Biochemist: How does an antibody grip a surface where loops mix charged side chains, aromatic rings and exposed backbone, when every polar group it buries must give up water? That is the problem at this site on 8-oxo-dGTP diphosphatase from Bacillaceae.

The target is: MKGEAPVELWDIHDQKRRKTGQTVERGRPMAAGEYHIVVHVWIKNSRGEVFVTKRAPEKHFGGYWEGTGGSVTAGEDSYTGALREVKEEIGIDLQDASGSLEKSVCRAEFQDFMDVWVFQHDFKEEAVVLQQGEVREGRWVTRQELEAMVGENRLVPTLSYVQELF

The starting Fv, numbered sequentially along each chain, is: VH: EVQLQESGPSLVKPSQTLSLTCSVTGDSIKNQHASWIRKFPGNKLEYMGYINYDDETYYHPSLKSRISITRDTSKNQYYLQLNSVTTEDTATYYCARGSLEYWGQGTSVTVSS VL: DIVLTQSPATLSVTPGDSVSLSCRASQSVSAYLHWYQQKSHESPRLLIKYASQLVSGIPSRFSGSGSGTDFTLSINSVETEDFGMYFCQQDKSFPQTFGGGTKLEIK

A model of the two together, with the target as the first chain:
């Protein structure tokens, strides 16, 4: 088995976002007051378009649109996790791109800290390499198209903050 | 206001195909996802599957060999077909939109000889 | 499939009482747990999404809490219109699944 079914681990953080020194396996319950970090990553190009990805049909909210992202794994920080998730999901290397952390929110019901990153990077859709089983499609959309996606319930519902971001 | 209304036969014989229609008013289905759910006698709910806005479909594994969900955006309708029904398919059938925030009124289907 | 176990199966109360309904998942569903009310001869009505978010138009006496595997729907000061069935539903993993329900009835 390629990849030897490795266990994905998350660093556990307390309510003040301090690492506790413990880890948890992805999918296992965390105790009350324990959190992990999740990144949402949005990429803008020089034309003001935003790159959106369509979730693979097997995933939660399959067929809905989002940015990119996922859980920060044990031993990496939010920025490193953001770069890794984009590289994994769409094959784009953001290490030289200008990026900023635009929002960080503790979501108690999800037991996470949600970090929203926005990067500036130009790339053509043909350069994208989609991760099978995670991302079905990716494309650039204008701000108007993104607003329409929100209004038509085509974006993952937990992304309502996106209208405030752009 | 968005409304969903299921319609179809109330009685189907075993081995036949159950065909139901979900008519949607108050919004276009063109860019929406929809699901079919059924409630068995005894109040057990089962998610049957969904169709997304680009006509991709996803079915409960136990139904995959005999279920078909389709739609017609010009009629603003979704459709359910369930082949080779048995008495165990007797249920109230619902269509629902998106993340199940809008449900139809449901239609009762009895499978009996 | 993720199994959702609701308890109690039936809860008999007097209007004005405060109650809590339990839903337990066989594995973590994070916050992807939703609560529905279904009265006789009606379709399900979404009350709470994402464990704790009250849906617009739902009375504030309803609230939800929990994350992971243990979830609670609370009703402060039950009103006569609240009697009926309550279901939890998860959409963390396909196929989405529902709990067996709790019937809230007048004592």
């Amino acid at each position: 088995m390629k990849g030897e079914a490795p266990v994905e681990l998350w660093d556990i953080h307390d309510q003040k976002r301090r690492k506790t020194g413990q880890t948890v396996e992805r999918g296992r319950p965390m105790a009350a007051g324990e959190y992990h970090i999740v990144v949402h990553v949005w990429i803008k190009n020089s034309r003001g378009e935003v790159f959106v990805t369509k979730r693979a049909p097997e995933k939660h909210f399959g067929g809905y649109w989002e940015g990119t992202g996922g859980s920060v794994t044990a031993g990496e920080d939010s920025y490193t996790g953001a770069l890794r998730e984009v590289k994994e999901e769409i094959g784009i290397d953001l290490q030289d791109a200008s990026g900023s952390l635009e929002k960080s929110v503790c979501r108690a019901e999800f037991q996470d800290f949600m970090d929203v990153w926005v990067f500036q990077h130009d790339f053509k859709e043909e350069a994208v390499v989609l991760q099978q089983g995670e991302v079905r499609e990716g494309r650039w959309v204008t701000r108007q198209e993104l607003e329409a996606m929100v209004g038509e319930n085509r974006l993952v519902p937990t992304l309502s903050y996106v209208q405030e971001l752009f | 206001e968005v409304q969903l209304q299921e319609s179809g036969p109330s009685l189907v014989k075993p081995s036949q195909t159950l065909s139901l229609t979900c008519s949607v008013t108050g919004d276009s289905i063109k860019n929406q996802h929809a699901s079919w759910i059924r409630k068995f006698p005894g109040n057990k709910l089962e998610y049957m599957g969904y169709i997304n806005y680009d006509d991709e479909t996803y079915y409960h594994p136990s139904l995959k060999s005999r279920i078909s969900i389709t739609r017609d955006t010009s009629k603003n309708q979704y459709y359910l077909q369930l082949n080779s029904v048995t008495t165990e398919d007797t249920a109230t059938y619902y269509c629902a939109r998106g993340s199940l925030e809008y449900w139809g009124q449901g239609t009762s289907v009895t499978v009996s000889s | 499939d993720i199994v959702l176990t609701q308890s109690p199966a039936t809860l008999s109360v007097t209007p004005g009482d405060s109650v809590s309904l339990s839903c337990r998942a066989s594995q973590s569903v994070s916050a992807y747990l939703h609560w529905y009310q279904q009265k006789s001869h009606e379709s399900p009505r979404l009350l709470i999404k994402y464990a704790s978010q009250l849906v617009s138009g739902i009375p504030s006496r309803f609230s939800g809490s929990g994350s992971g595997t243990d979830f609670t729907l609370s009703i402060n000061s039950v009103e006569t219109e609240d009697f009926g069935m309550y279901f939890c539903q998860q959409d963390k993993s396909f196929p989405q699944t529902f709990g067996g329900g709790t019937k809230l009835e007048i004592k």

Structural biologist: Every structure and outcome here is a computed prediction, with no binding measurements behind it.

Biochemist: What happens with heavy-chain S99→A / light-chain K92→L, in CDR-H3 and CDR-L3?

Structural biologist: The starting design has no reliable placement on the target, so the old contacts are unknown. The variant scores above it and becomes the current lead. Heavy-chain A99 grazes target F61, and light-chain L92 brushes target H60. Less polar side chains may suit those rings, but neither replacement can be credited alone.

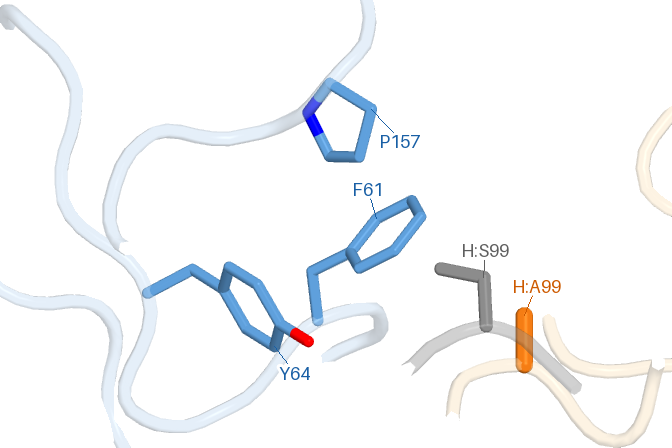
Heavy-chain S99→A, with the old side chain gray, the new one orange, and target F61, Y64 and P157 blue. The close-ups each come from a single predicted structure, whose polar contacts are dashed; only those that persist from model to model count as bonds in the text.

Biochemist: And light-chain F94→Y, in CDR-L3?

Structural biologist: The phenylalanine rests against target E58, and their backbones share a hydrogen bond. Tyrosine scores above the current lead and is kept. It lacks that bond but lies along target E58, K59 and H60, while heavy-chain E56 gains contact with target P57. The hydroxyl probably makes the ring a better match for this polar loop.

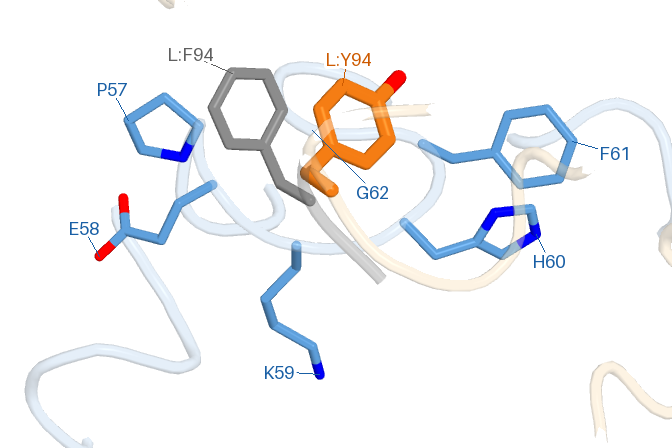
Light-chain F94→Y beside the target loop from P57 to G62.

Biochemist: What about its neighbour, light-chain S93→K?

Structural biologist: The serine has no consistent contact with the target. The variant scores about level with the current lead, so serine stays. Lysine finds no partner either, which may explain why the added charge matters little.

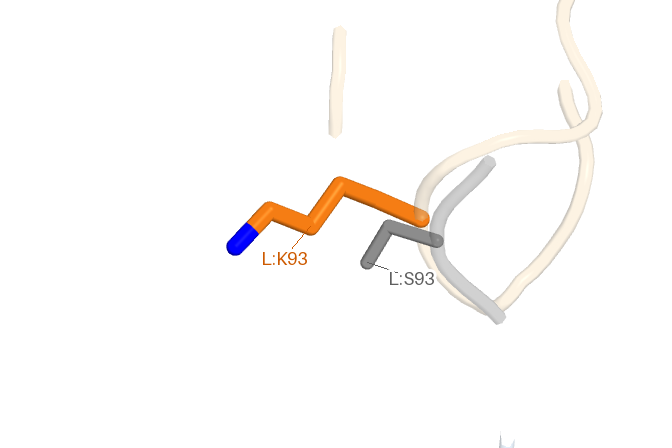
Light-chain S93→K, with no target residue near enough to draw.

Biochemist: How does light-chain S30→Y fare in CDR-L1?

Structural biologist: This serine just reaches target E109 and F110. With tyrosine the design scores far below the current lead and no longer docks convincingly. I infer that there is too little room for a ring.

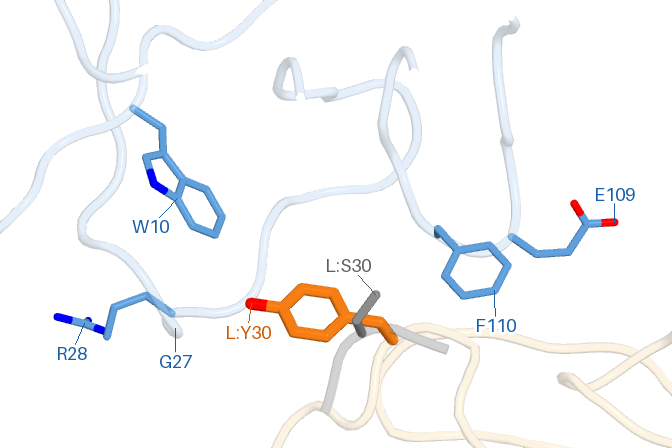
Light-chain S30→Y near target G27, R28, E109 and F110.

Biochemist: What does heavy-chain Y58→V do in CDR-H2?

Structural biologist: The tyrosine leans on target E58. Valine scores below the current lead. It touches target P57 instead, and light-chain D91 gains contact with target H60. However, light-chain Y94 loses target E58 and K59, and heavy-chain N31 loses its hydrogen bond to target R154. The shorter side chain seems to change how the target loop sits across both chains.

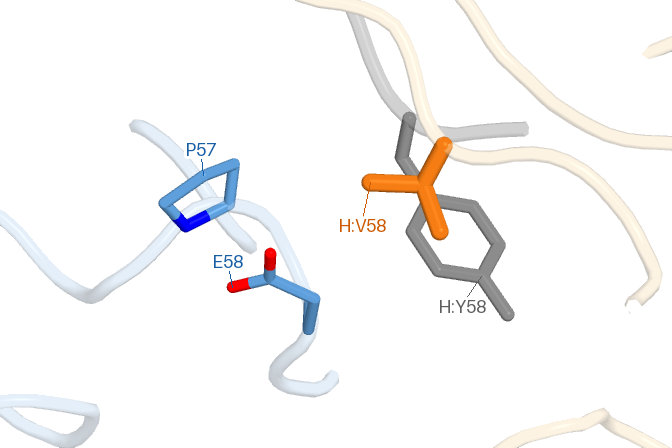
Heavy-chain Y58→V with target P57 and E58.

Biochemist: And light-chain L92→F?

Structural biologist: In the current lead, this CDR-L3 leucine nestles against target H60. The variant scores far below, and its placement becomes uncertain. Both side chains are hydrophobic, so the larger, rigid ring may simply be a poor fit.

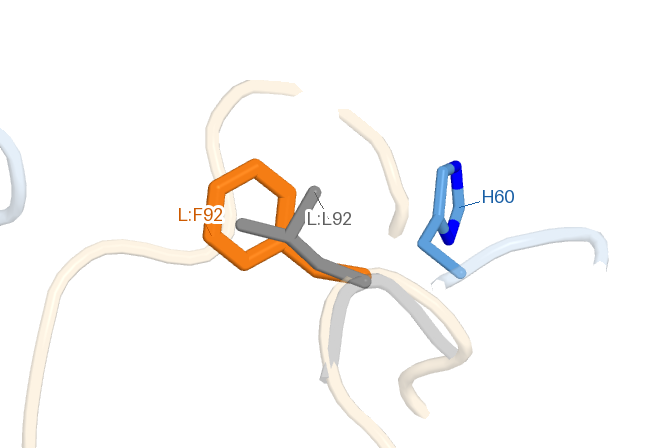
Light-chain L92→F next to target H60.

Biochemist: What about heavy-chain Y58→K?

Structural biologist: That exchanges the ring lying on target E58 for a positive charge. It scores far below the current lead, with no dependable binding mode. A nearby glutamate does not guarantee a salt bridge. Taken with valine, this suggests that the position needs tyrosine's broad packing surface.

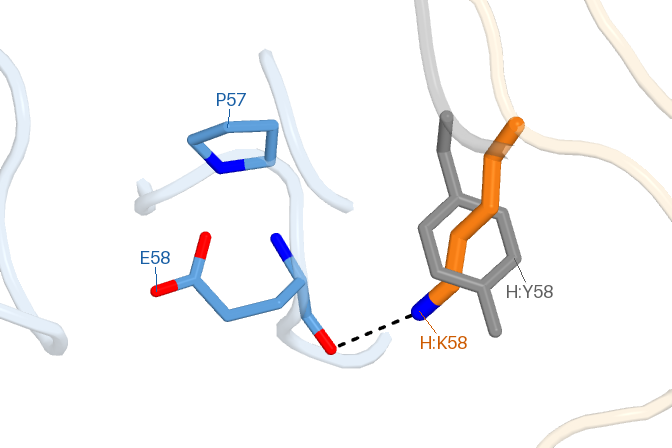
Heavy-chain Y58→K with target P57 and E58.

Biochemist: What comes of heavy-chain Y50→Q, also in CDR-H2?

Structural biologist: The tyrosine hydrogen-bonds to the backbone of target P57 and G62 and sits against that glycine. Glutamine scores far below the current lead, leaving the complex poorly defined. It can form hydrogen bonds too, but probably lacks the reach and rigidity to reproduce these.

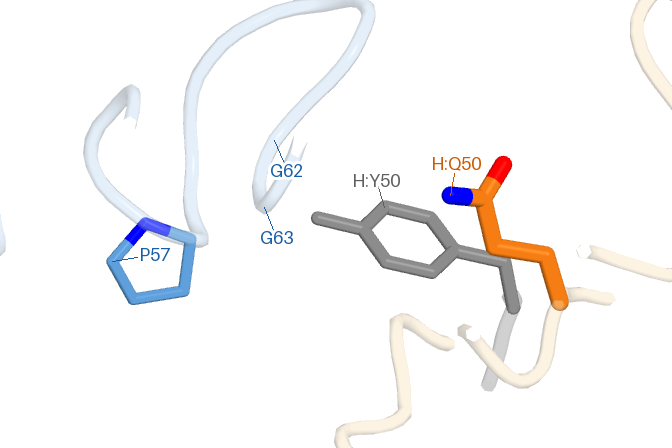
Heavy-chain Y50→Q beside target P57, G62 and G63.

Biochemist: And heavy-chain D54→Y / light-chain Q27→N together?

Structural biologist: The CDR-H2 aspartate forms a salt bridge with target K54, while the CDR-L1 glutamine skims target G27. The pair scores far below the current lead and cannot be placed reliably. Losing the salt bridge is the likelier cause, though the replacements are not tested separately.

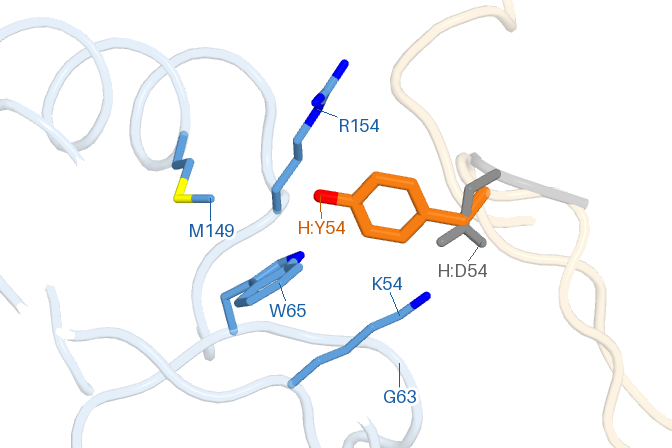
Heavy-chain D54→Y, laid onto the earlier design's pose, near target K54, G63, W65 and R154.

Biochemist: What happens with light-chain Y32→H, in CDR-L1?

Structural biologist: The tyrosine contacts two target rings, H60 and F110. With histidine, the design scores far below the current lead and has no settled orientation. A smaller, more polar ring may be unable to span both partners.

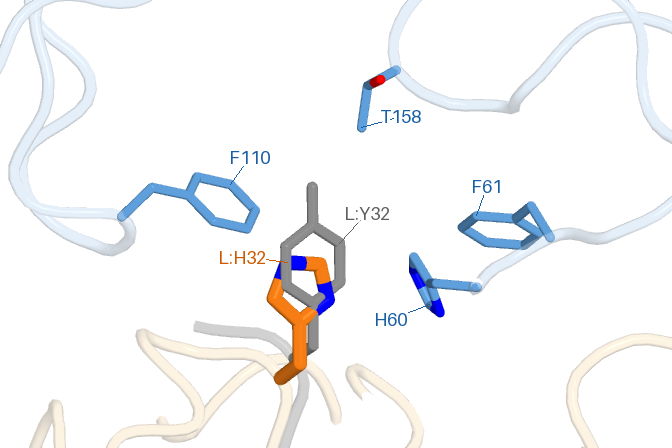
Light-chain Y32→H among target H60, F61, F110 and T158.

Biochemist: And light-chain Y32→M?

Structural biologist: The same contacts with target H60 and F110 are at stake. Methionine also scores far below the current lead, again without a trustworthy docking. Neither a small ring nor a flexible hydrophobic chain substitutes, which points to tyrosine's large flat face, perhaps helped by its hydroxyl.

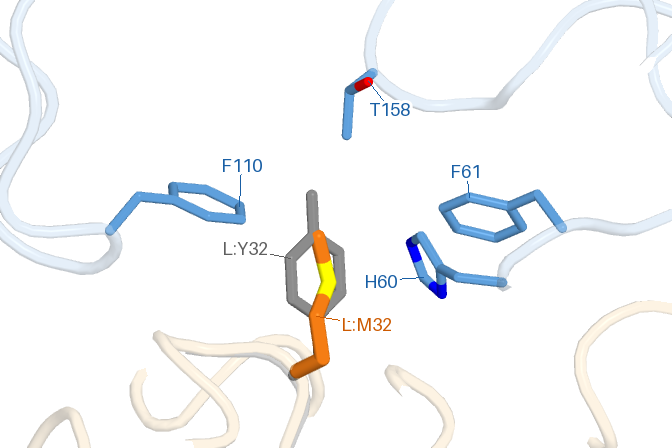
Light-chain Y32→M among target H60, F61, F110 and T158.

Biochemist: How about light-chain L92→Q?

Structural biologist: Here the leucine against target H60 gives way to an amide. The result scores below the current lead, and glutamine makes only glancing contact with that histidine. Alongside phenylalanine, this suggests a preference for a medium-sized aliphatic side chain.

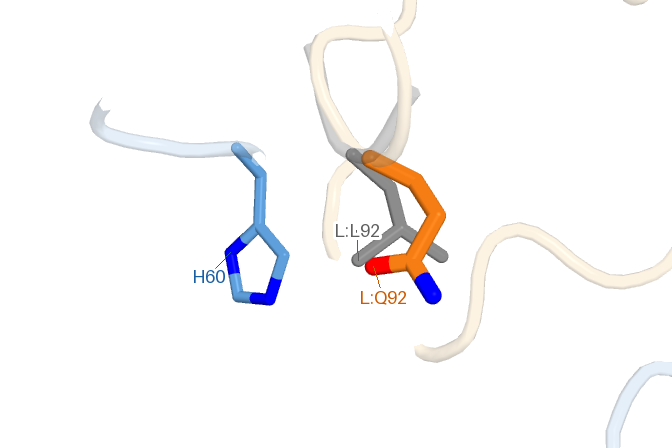
Light-chain L92→Q next to target H60.

Biochemist: What does heavy-chain A34→W do in CDR-H1?

Structural biologist: The alanine makes no persistent contact with the target. This variant scores far above the current lead and takes its place. Tryptophan has no stable target partner either. Elsewhere, heavy-chain Q32 now meets target N153 and light-chain Y32 adds target F61, while heavy-chain N31 loses its hydrogen bond to target R154. Direct contact does not explain the gain; the indole may fill space within the antibody and brace its loops.

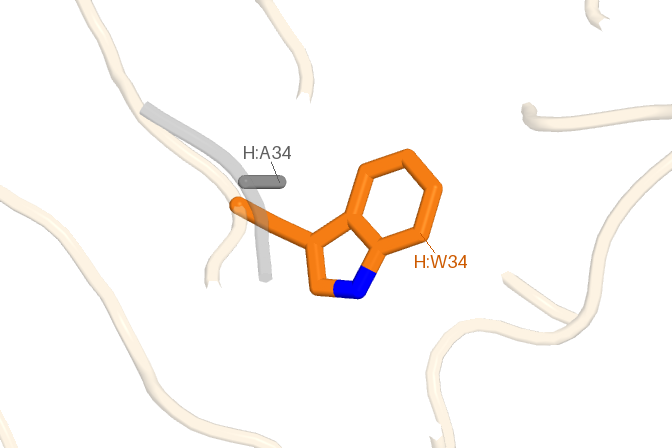
Heavy-chain A34→W, with no target residue near enough to draw.

Biochemist: And light-chain Y50→Q, in CDR-L2?

Structural biologist: That tyrosine lies against target F110 and T158. Glutamine scores below the current lead and has no lasting hold on the target. The hydrogen bond to the backbone of target G63 passes from heavy-chain N52 to heavy-chain Y53, and heavy-chain N31 loses contact with target E152. The missing ring packing is the probable cost.

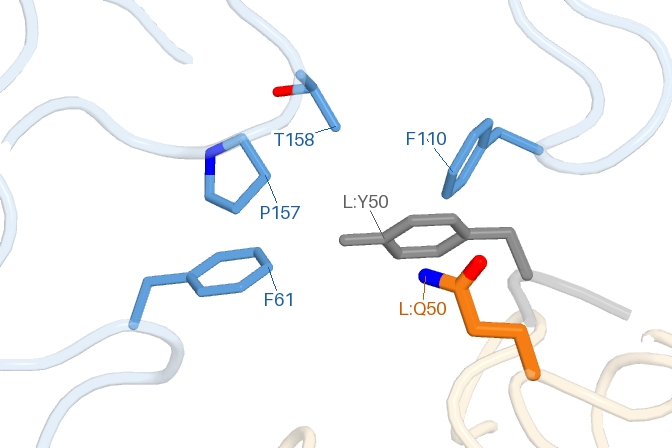
Light-chain Y50→Q near target F61, F110, P157 and T158.

Biochemist: Which design is best overall?

Structural biologist: The one carrying heavy-chain A34→W / S99→A and light-chain K92→L / F94→Y. It scores far above the start, and its interface is predicted with moderate confidence.

Its sequences are: VH: EVQLQESGPSLVKPSQTLSLTCSVTGDSIKNQHWSWIRKFPGNKLEYMGYINYDDETYYHPSLKSRISITRDTSKNQYYLQLNSVTTEDTATYYCARGALEYWGQGTSVTVSS VL: DIVLTQSPATLSVTPGDSVSLSCRASQSVSAYLHWYQQKSHESPRLLIKYASQLVSGIPSRFSGSGSGTDFTLSINSVETEDFGMYFCQQDLSYPQTFGGGTKLEIK

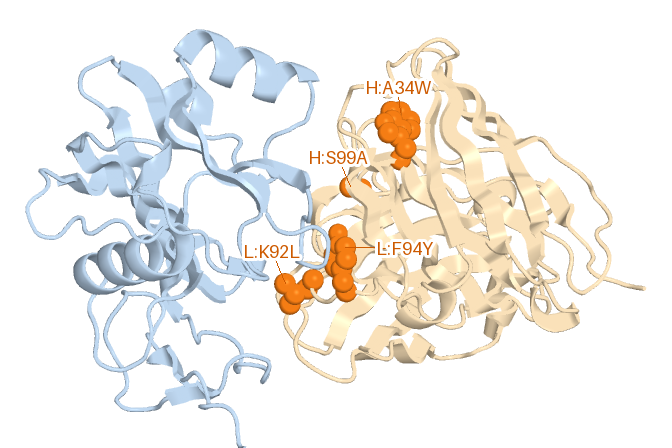
The whole final complex, with the target pale blue, the binder pale orange, and side chains that differ from the start as orange spheres.

Biochemist: So what does this target want from a binder?

Structural biologist: The predictions favor tyrosines around the target loop from P57 to G62. Heavy-chain Y50 bonds to its backbone, heavy-chain Y58 covers target P57 and E58, and light-chain Y94 follows target E58 through H60. Light-chain Y32 links that loop to target F110, which light-chain Y50 also contacts.

They also favor leucine at light-chain 92, against target H60, and tryptophan at heavy-chain 34, apparently as internal support. Acidic heavy-chain D54 and E56 pair with target K54, and the glutamate also with target R136, though neither is tested alone. Alanine at heavy-chain 99 likewise has no separate test.

The modelled results argue against rings at light-chain 30 or 92, and against trading the tyrosines at heavy-chain 50 and 58 or light-chain 32 and 50 for smaller or more flexible side chains, even where a charge looks complementary.